# Mutations in a minibinder against a Ciceribacter DUF982 protein

A helical glutamate, met by four side chains of the starting binder, marks this site on the DUF982 domain-containing protein from Ciceribacter. Isoleucines and alanines run alongside it, and a polar stretch with two arginines lies nearby. The 67-residue minibinder covers these surfaces with two helices. All structures and binding outcomes described here are computed rather than measured.

Target sequence: MEDHMNELHITWCKPVIIRLPSGLTRRFDGPYEAKDFLENEWPLRRGRHRDNASRQCEAALKRIGSAEIAREAFIAAAIEADCYDTGEIAAAA

Starting binder: MKLTLDEAATLFRILIRGYVIVKVARKKTRSGEKAEELRRMEEELDELLDKVGKEIEKLQEEERRSS

Here is the predicted structure of the unmutated complex.
């Protein structure tokens, strides 16, 4: 039980912020929330970077892959979906 | 040429930074020859990210099977 809860608490050194087409922002602190969002709420139906991110998040949760590789893969998926918020993009008017 | 898992992960991270930079530059450059060049750069980065991501998965699988 404690190991399962530790998987749910796997966190990234720095969170990932995305901005959805609706204008809402979402903060992701780790691969668990990211994988759930990629699978259930992602704005693109298909995407090779989305698929890679889901697999890397799963690998990180199973301790087969690195949490930081999953973070980078999630960023690539967000860029593919045009919703990665770098601050510069959000601040540009 | 064969990369280690650590090298592939580093390359992946570098490519993502370039992808962000090109995306930002495209927001600032909407038309003309430079805009077309940036669009092509983005397409090339997208393809390289896919290839490196697949290589990372392959290297992870090889490490798992040899355990």
């Amino acid at each position: 039980m404690e190991d399962h809860m530790n998987e749910l608490h796997i966190t990234w050194c720095k969170p990932v912020i995305i901005r959805l087409p609706s204008g809402l922002t979402r903060r992701f602190d780790g691969p668990y929330e990211a994988k759930d969002f990629l699978e259930n709420e992602w704005p693109l139906r298909r995407g090779r970077h989305r698929d890679n991110a889901s697999r890397q998040c799963e690998a990180a949760l199973k301790r087969i892959g690195s949490a930081e590789i999953a973070r980078e893969a999630f960023i690539a998926a967000a860029i593919e979906a045009d919703c990665y918020d770098t601050g510069e993009i959000a601040a540009a008017a | 040429m064969k990369l280690t898992l650590d090298e592939a992960a580093t390359l992946f991270r570098i490519l993502i930074r370039g992808y962000v930079i090109v995306k930002v530059a495209r927001k600032k450059t909407r038309s003309g020859e430079k805009a077309e060049e940036l669009r092509r750069m983005e397409e090339e980065l997208d393809e390289l990210l896919d290839k490196v991501g697949k290589e990372i998965e392959k290297l992870q699988e090889e490490e798992r099977r040899s355990s």

Binder helix 1 follows the largely nonpolar strip from target I69, past that glutamate, E72, to I79. Helix 2 faces target R48, H49, N52, R55 and Q56. Mutations are always in the binder.

Trial 1. Together, I16→Y, D46→E and Q60→M are predicted to diminish binding greatly. Originally, binder I16 rests against target E72, I75 and A76, while D46 and Q60 make polar bonds to target R48, H49 and Q56. The variant cannot be placed reliably, so its contacts offer no explanation.

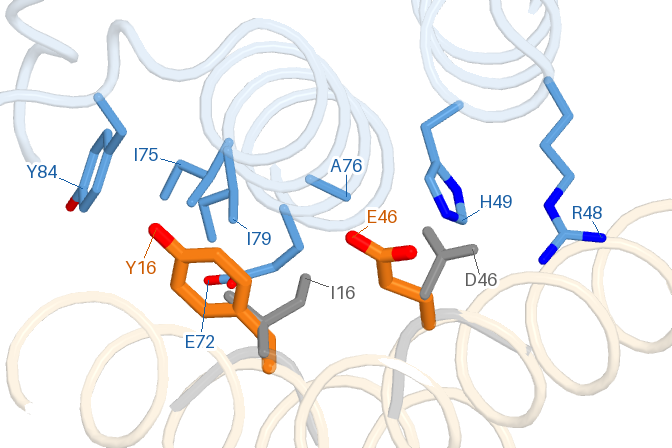
I16→Y and D46→E, overlaid on the earlier pose near target R48, H49, E72 and I75, with old side chains gray, new ones orange and target residues blue. Only one of the repeated predictions is pictured each time, with dashes for its possible hydrogen bonds; the discussion ignores those that don't recur across predictions.

Trial 2. With F12→N, R13→K and I56→W, the design is predicted to bind far more weakly. The original side chains cover target I69, E72 and A73. Losing the ring at 12 or adding bulk at 56 may disturb that fit, but no dependable pose emerges.

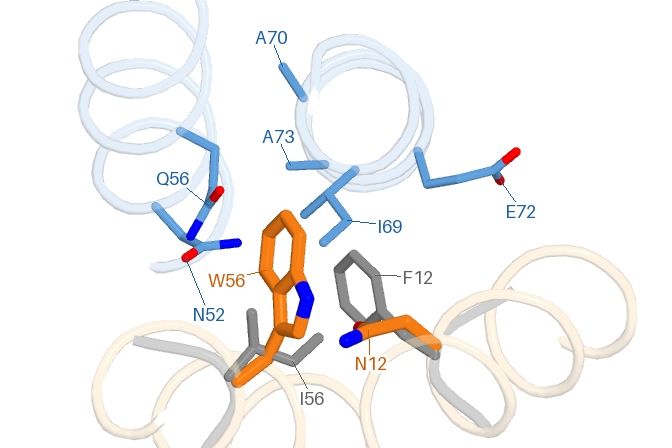
F12→N and I56→W, overlaid on the earlier pose near target I69, E72 and A73.

Trial 3. F12→W, I16→W and Y19→R are predicted to diminish binding sharply. All three replace helix 1 residues lying along the target strip from E72 to I79. Two tryptophans could crowd it, although the new arrangement is too uncertain to tell.

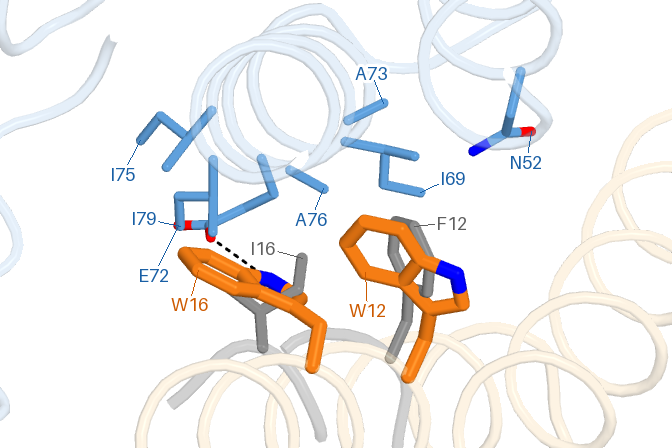
F12→W and I16→W beside target E72, A73, I75 and A76.

Trial 4. The variant with V24→M, E57→K and R64→Y is predicted to bind more weakly. Binder M24 gains contact with target T86, and Y64 stays against target I64. The charge reversal at 57 removes a salt bridge to target R55, a plausible cost, though binder K23 also loses its bridge to target D82.

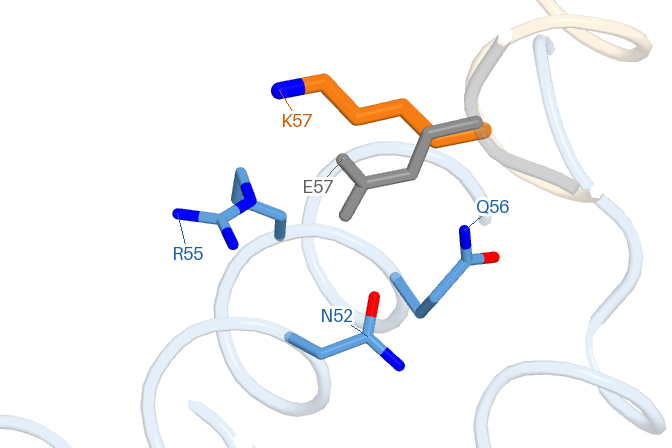
E57→K with target N52, R55 and Q56.

Trial 5. F12→D alone is predicted to diminish binding severely. The phenyl ring lies on target E72 and A73, whereas the aspartate variant has no trustworthy pose. A short acid probably both forfeits that packing and repels E72.

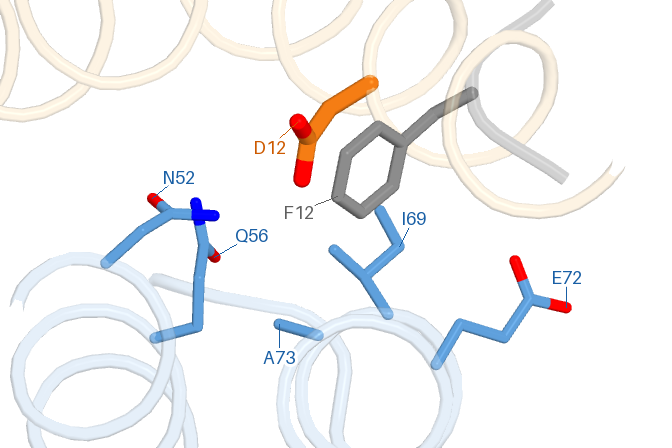
F12→D near target N52, E72 and A73.

Trial 6. V24→K, D46→T and G53→N are jointly predicted to diminish binding. Binder N53 and D50 gain hydrogen bonds to target N52, but K24 finds no stable partner. T46 only grazes target R48 and H49, and losing the aspartate's bonds to them may outweigh the gains.

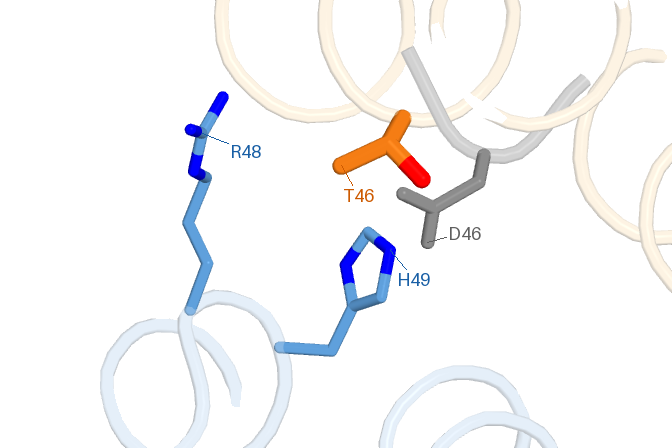
D46→T beside target R48 and H49.

Trial 7. Carrying Y19→K, V20→W and I56→W, the design is predicted to bind much more weakly. Both tryptophans keep their predecessors' partners, and W56 also reaches target E68 and E72. However, K19 leaves target I79, and binder F12, I16 and K23 lose contact with target A73, I75 and I79, respectively. The bulky rings may prop helix 1 away from the surface.

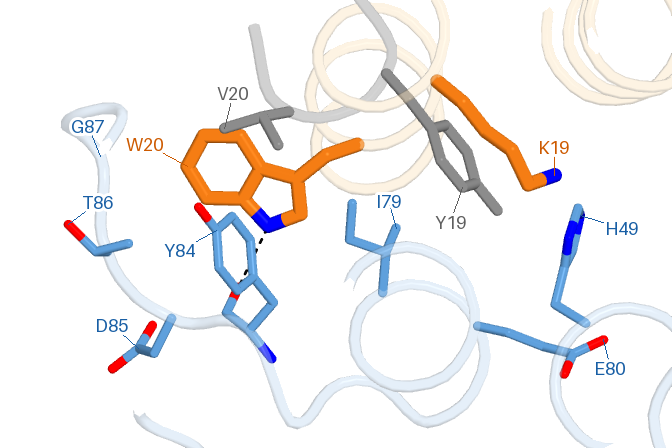
V20→W and Y19→K with target H49, I79, Y84 and T86.

Trial 8. Q60→K is predicted to diminish binding greatly. Near the end of helix 2, glutamine hydrogen-bonds to target Q56, while lysine merely brushes target I69 and the I64–S66 loop. Contacts shift elsewhere too: binder D46 approaches the like-charged target E80, and K23 loses its bridge to target D82.

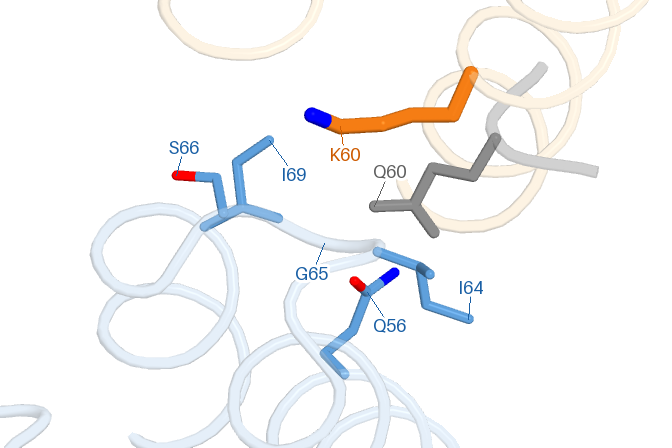
Q60→K near target Q56, I64, G65 and S66.

Trial 9. The Q60→L variant is predicted to bind far more weakly. Leucine settles against target G65 but cannot hydrogen-bond to Q56, and target D82 switches from binder K23 to K27. Both single replacements at 60 suggest that glutamine's neutral amide matters.

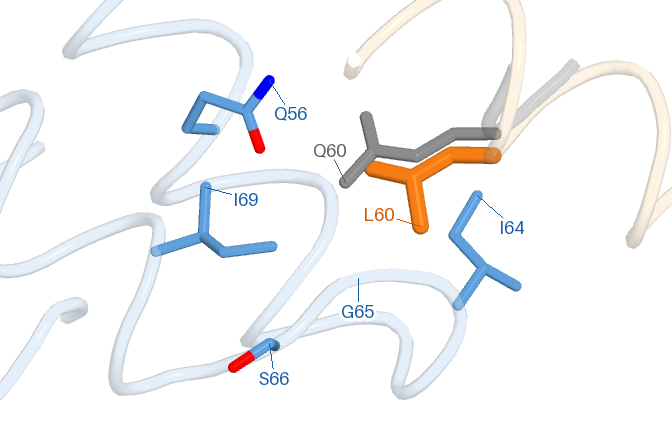
Q60→L near target Q56 and G65.

Trial 10. D50→R is predicted to diminish binding. This helix 2 residue still touches target R48, but a salt bridge becomes a pairing of positive charges, the likely penalty. Binder I16 also loses contact with target I75.

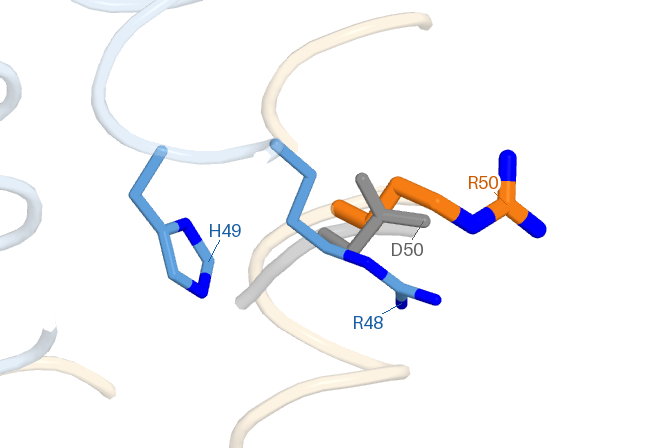
D50→R with target R48 and H49.

Trial 11. R17→A leaves predicted binding about the same. Alanine gives up a salt bridge to target E72 but also removes a positive charge near target R71, and the effects may cancel. The starting binder remains the best design so far.

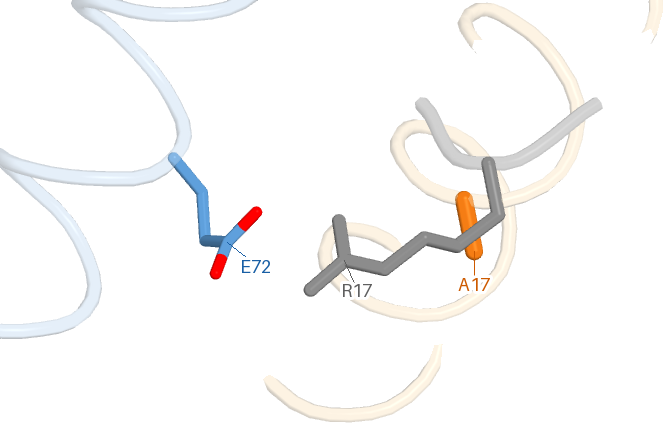
R17→A beside target E72.

Trial 12. R13→F, V24→L and D46→L give a design predicted to bind more weakly. F13 retains contact with target E72, and L24 meets target T86. L46 bonds to target H49 only through backbone and loses the R48 salt bridge, while binder V20 and K23 slip off target I79. Either loss could contribute.

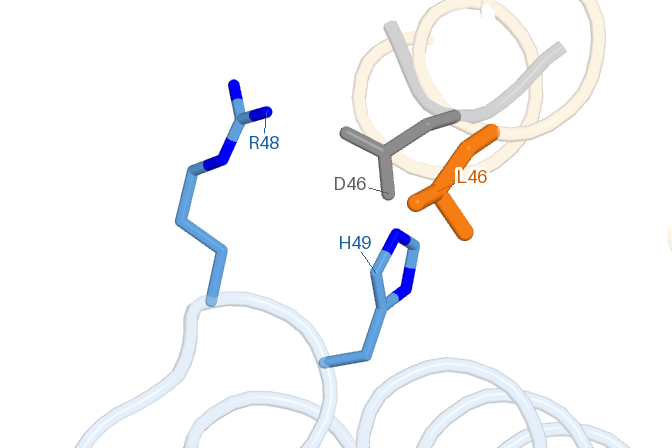
D46→L with target R48 and H49.

Trial 13. On its own, F12→W is predicted to diminish binding. The indole stays on target E72 and A73 and extends to N52, but binder I16 and E57 lose packing against target I75 and R55. The ring may be too broad to fit without displacing its neighbors.

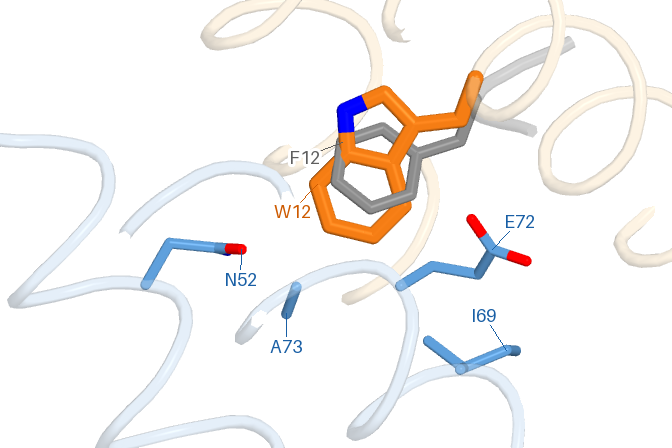
F12→W among target N52, I69, E72 and A73.

Trial 14. F12→Y is predicted to boost binding and is carried forward. Tyrosine preserves the ring's contact with target E72 and A73 and adds a hydrogen bond to target N52. Its hydroxyl appears to reach the polar side of the site without tryptophan's width. The gain comes despite loss of the bridge from binder K23 to target D82.

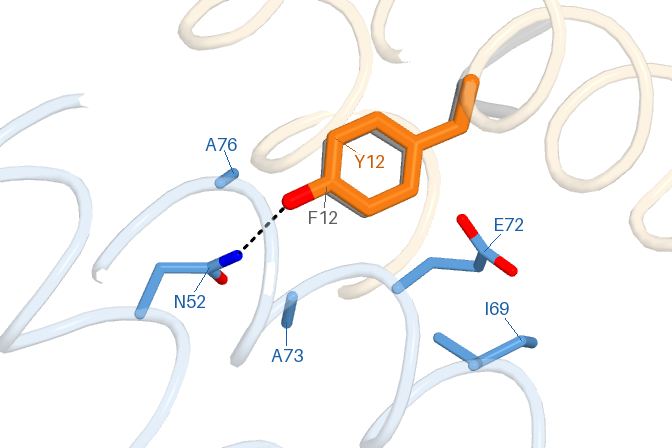
F12→Y among target N52, I69, E72 and A73.

Trial 15. R17→M makes little difference to predicted binding and is not kept. In the best design so far, R17 only skims target I89, and methionine has no lasting contact. As with alanine, this suggests a peripheral position.

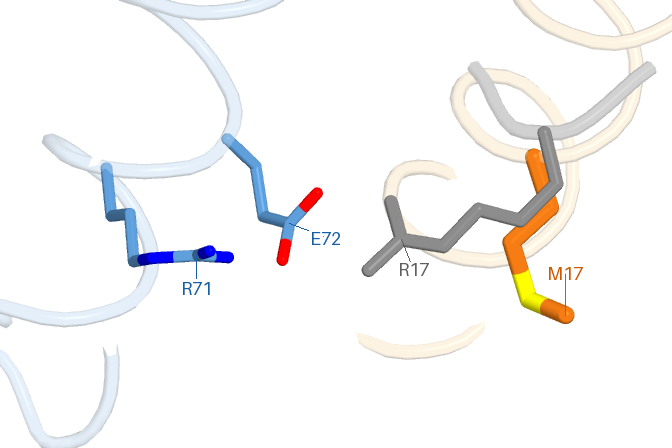
R17→M near target R71 and E72.

Trial 16. With D46→S, the design is predicted to bind more tightly and becomes the best design so far. Serine trades the salt bridge to target R48 for a hydrogen bond, and holds target H49 through both side-chain and backbone hydrogen bonds. Binder Y19 also gains contact with target A76, and K27 pairs with target D82. A small, unbranched polar residue seems to suit this spot, since threonine, tried alongside other mutations, makes no such bonds.

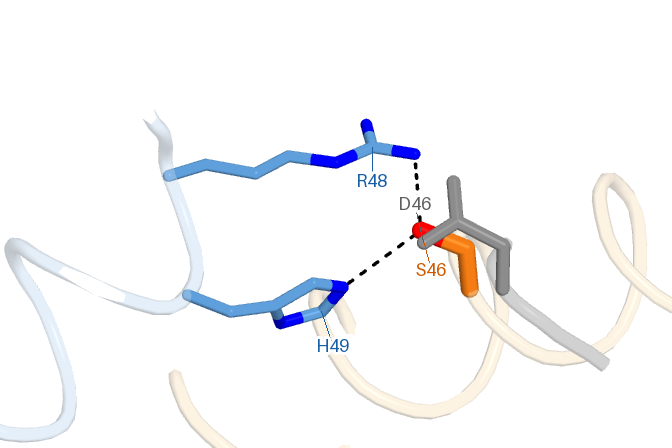
D46→S beside target R48 and H49.

Trial 17. A9→E, I16→V and K23→R are predicted to boost binding, and all three are retained. E9 stays on target I69, which binder Y12 now also touches. The smaller V16 keeps target E72 and I75 but releases A76. Like K23 in the preceding model, R23 lies on target I79 and pairs with D82, and it adds a hydrogen bond to the I79 backbone. That bond may help, but no mutation can be credited individually.

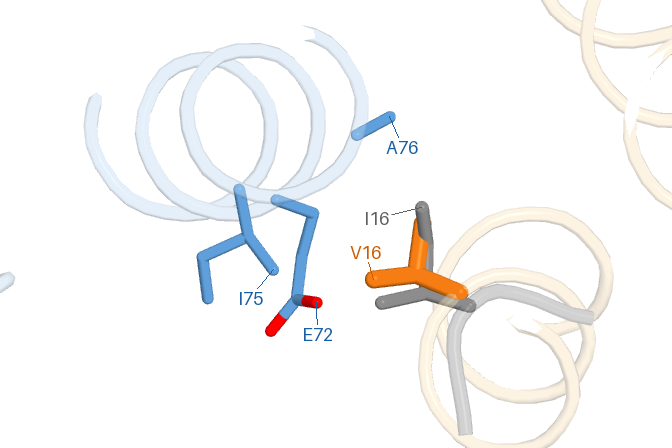
I16→V with target E72, I75 and A76.

Trial 18. Y19→T, E42→Y and L49→R are predicted to diminish binding heavily. Beforehand, Y19 covers target A76 and I79, while E42 and L49 scarcely reach target I79 and H49. Removing the ring or adding positive charge near target R48 could be costly, but the variant's placement is unresolved.

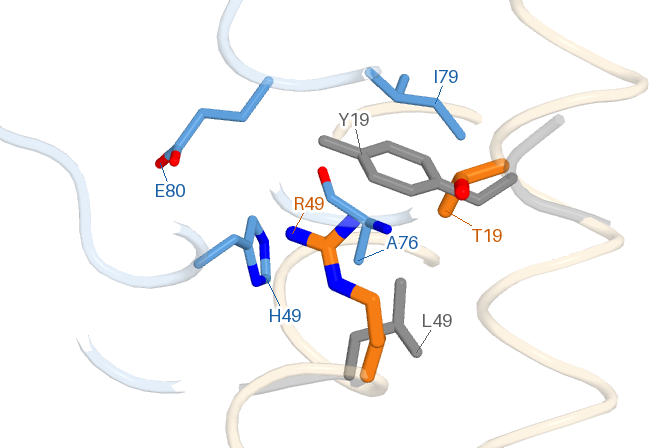
Y19→T and L49→R, overlaid on the earlier pose near target H49, A76 and I79.

Trial 19. E9→K leaves predicted binding essentially unchanged and is not adopted. Lysine lies against target I69 as glutamate does, so the sign of the charge seems unimportant here. Binder Y12 loses contact with target I69, while Y19 gains contact with target H49.

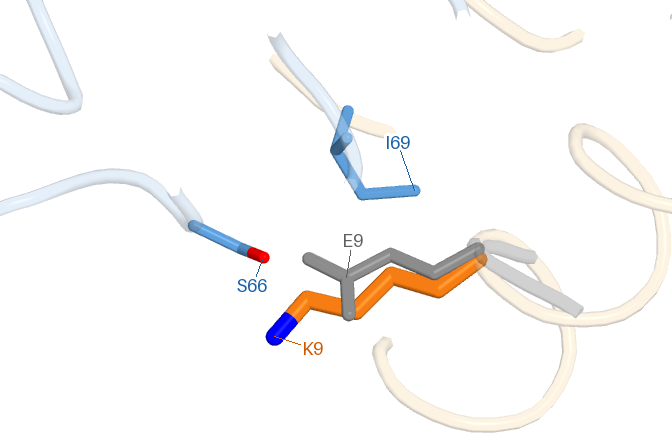
E9→K near target S66 and I69.

The best design overall comes from trial 17 and carries A9→E, F12→Y, I16→V, K23→R and D46→S. It is predicted to bind far more tightly than the starting binder, with a confidently modelled interface.

Final binder: MKLTLDEAETLYRILVRGYVIVRVARKKTRSGEKAEELRRMEEELSELLDKVGKEIEKLQEEERRSS

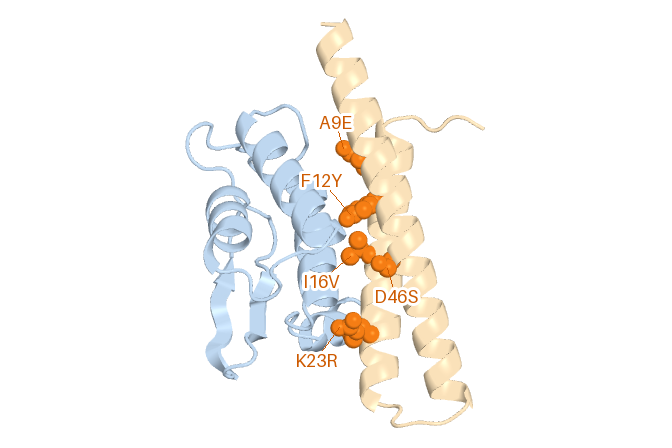
The final complex, with the target pale blue, the binder pale orange and side chains that differ from the start as orange spheres.

On binder helix 1, the predictions favor moderately sized side chains along the target's nonpolar strip. Y12 covers target I69, E72 and A73 while bonding to N52, and V16, Y19, V20 and V24 continue the packing toward target I79, Y84 and T86. Positive residues at 23 and 27 meet target D82. Positions 9 and 17 tolerate the replacements tried.

On helix 2, they favor matched polar partners: serine at 46 for target R48 and H49, acids at 50 and 57 for target R48 and R55, and glutamine at 60 for target Q56. Binder I56 and R64 add packing against target I69 and I64. The predictions argue against aspartate or tryptophan at 12, arginine at 50, and lysine or leucine at 60. Less certainly, because these mutations are tried only in combination, they also disfavor large aromatics at 16, 20 and 56, lysine at 57, and loss of the ring at 19.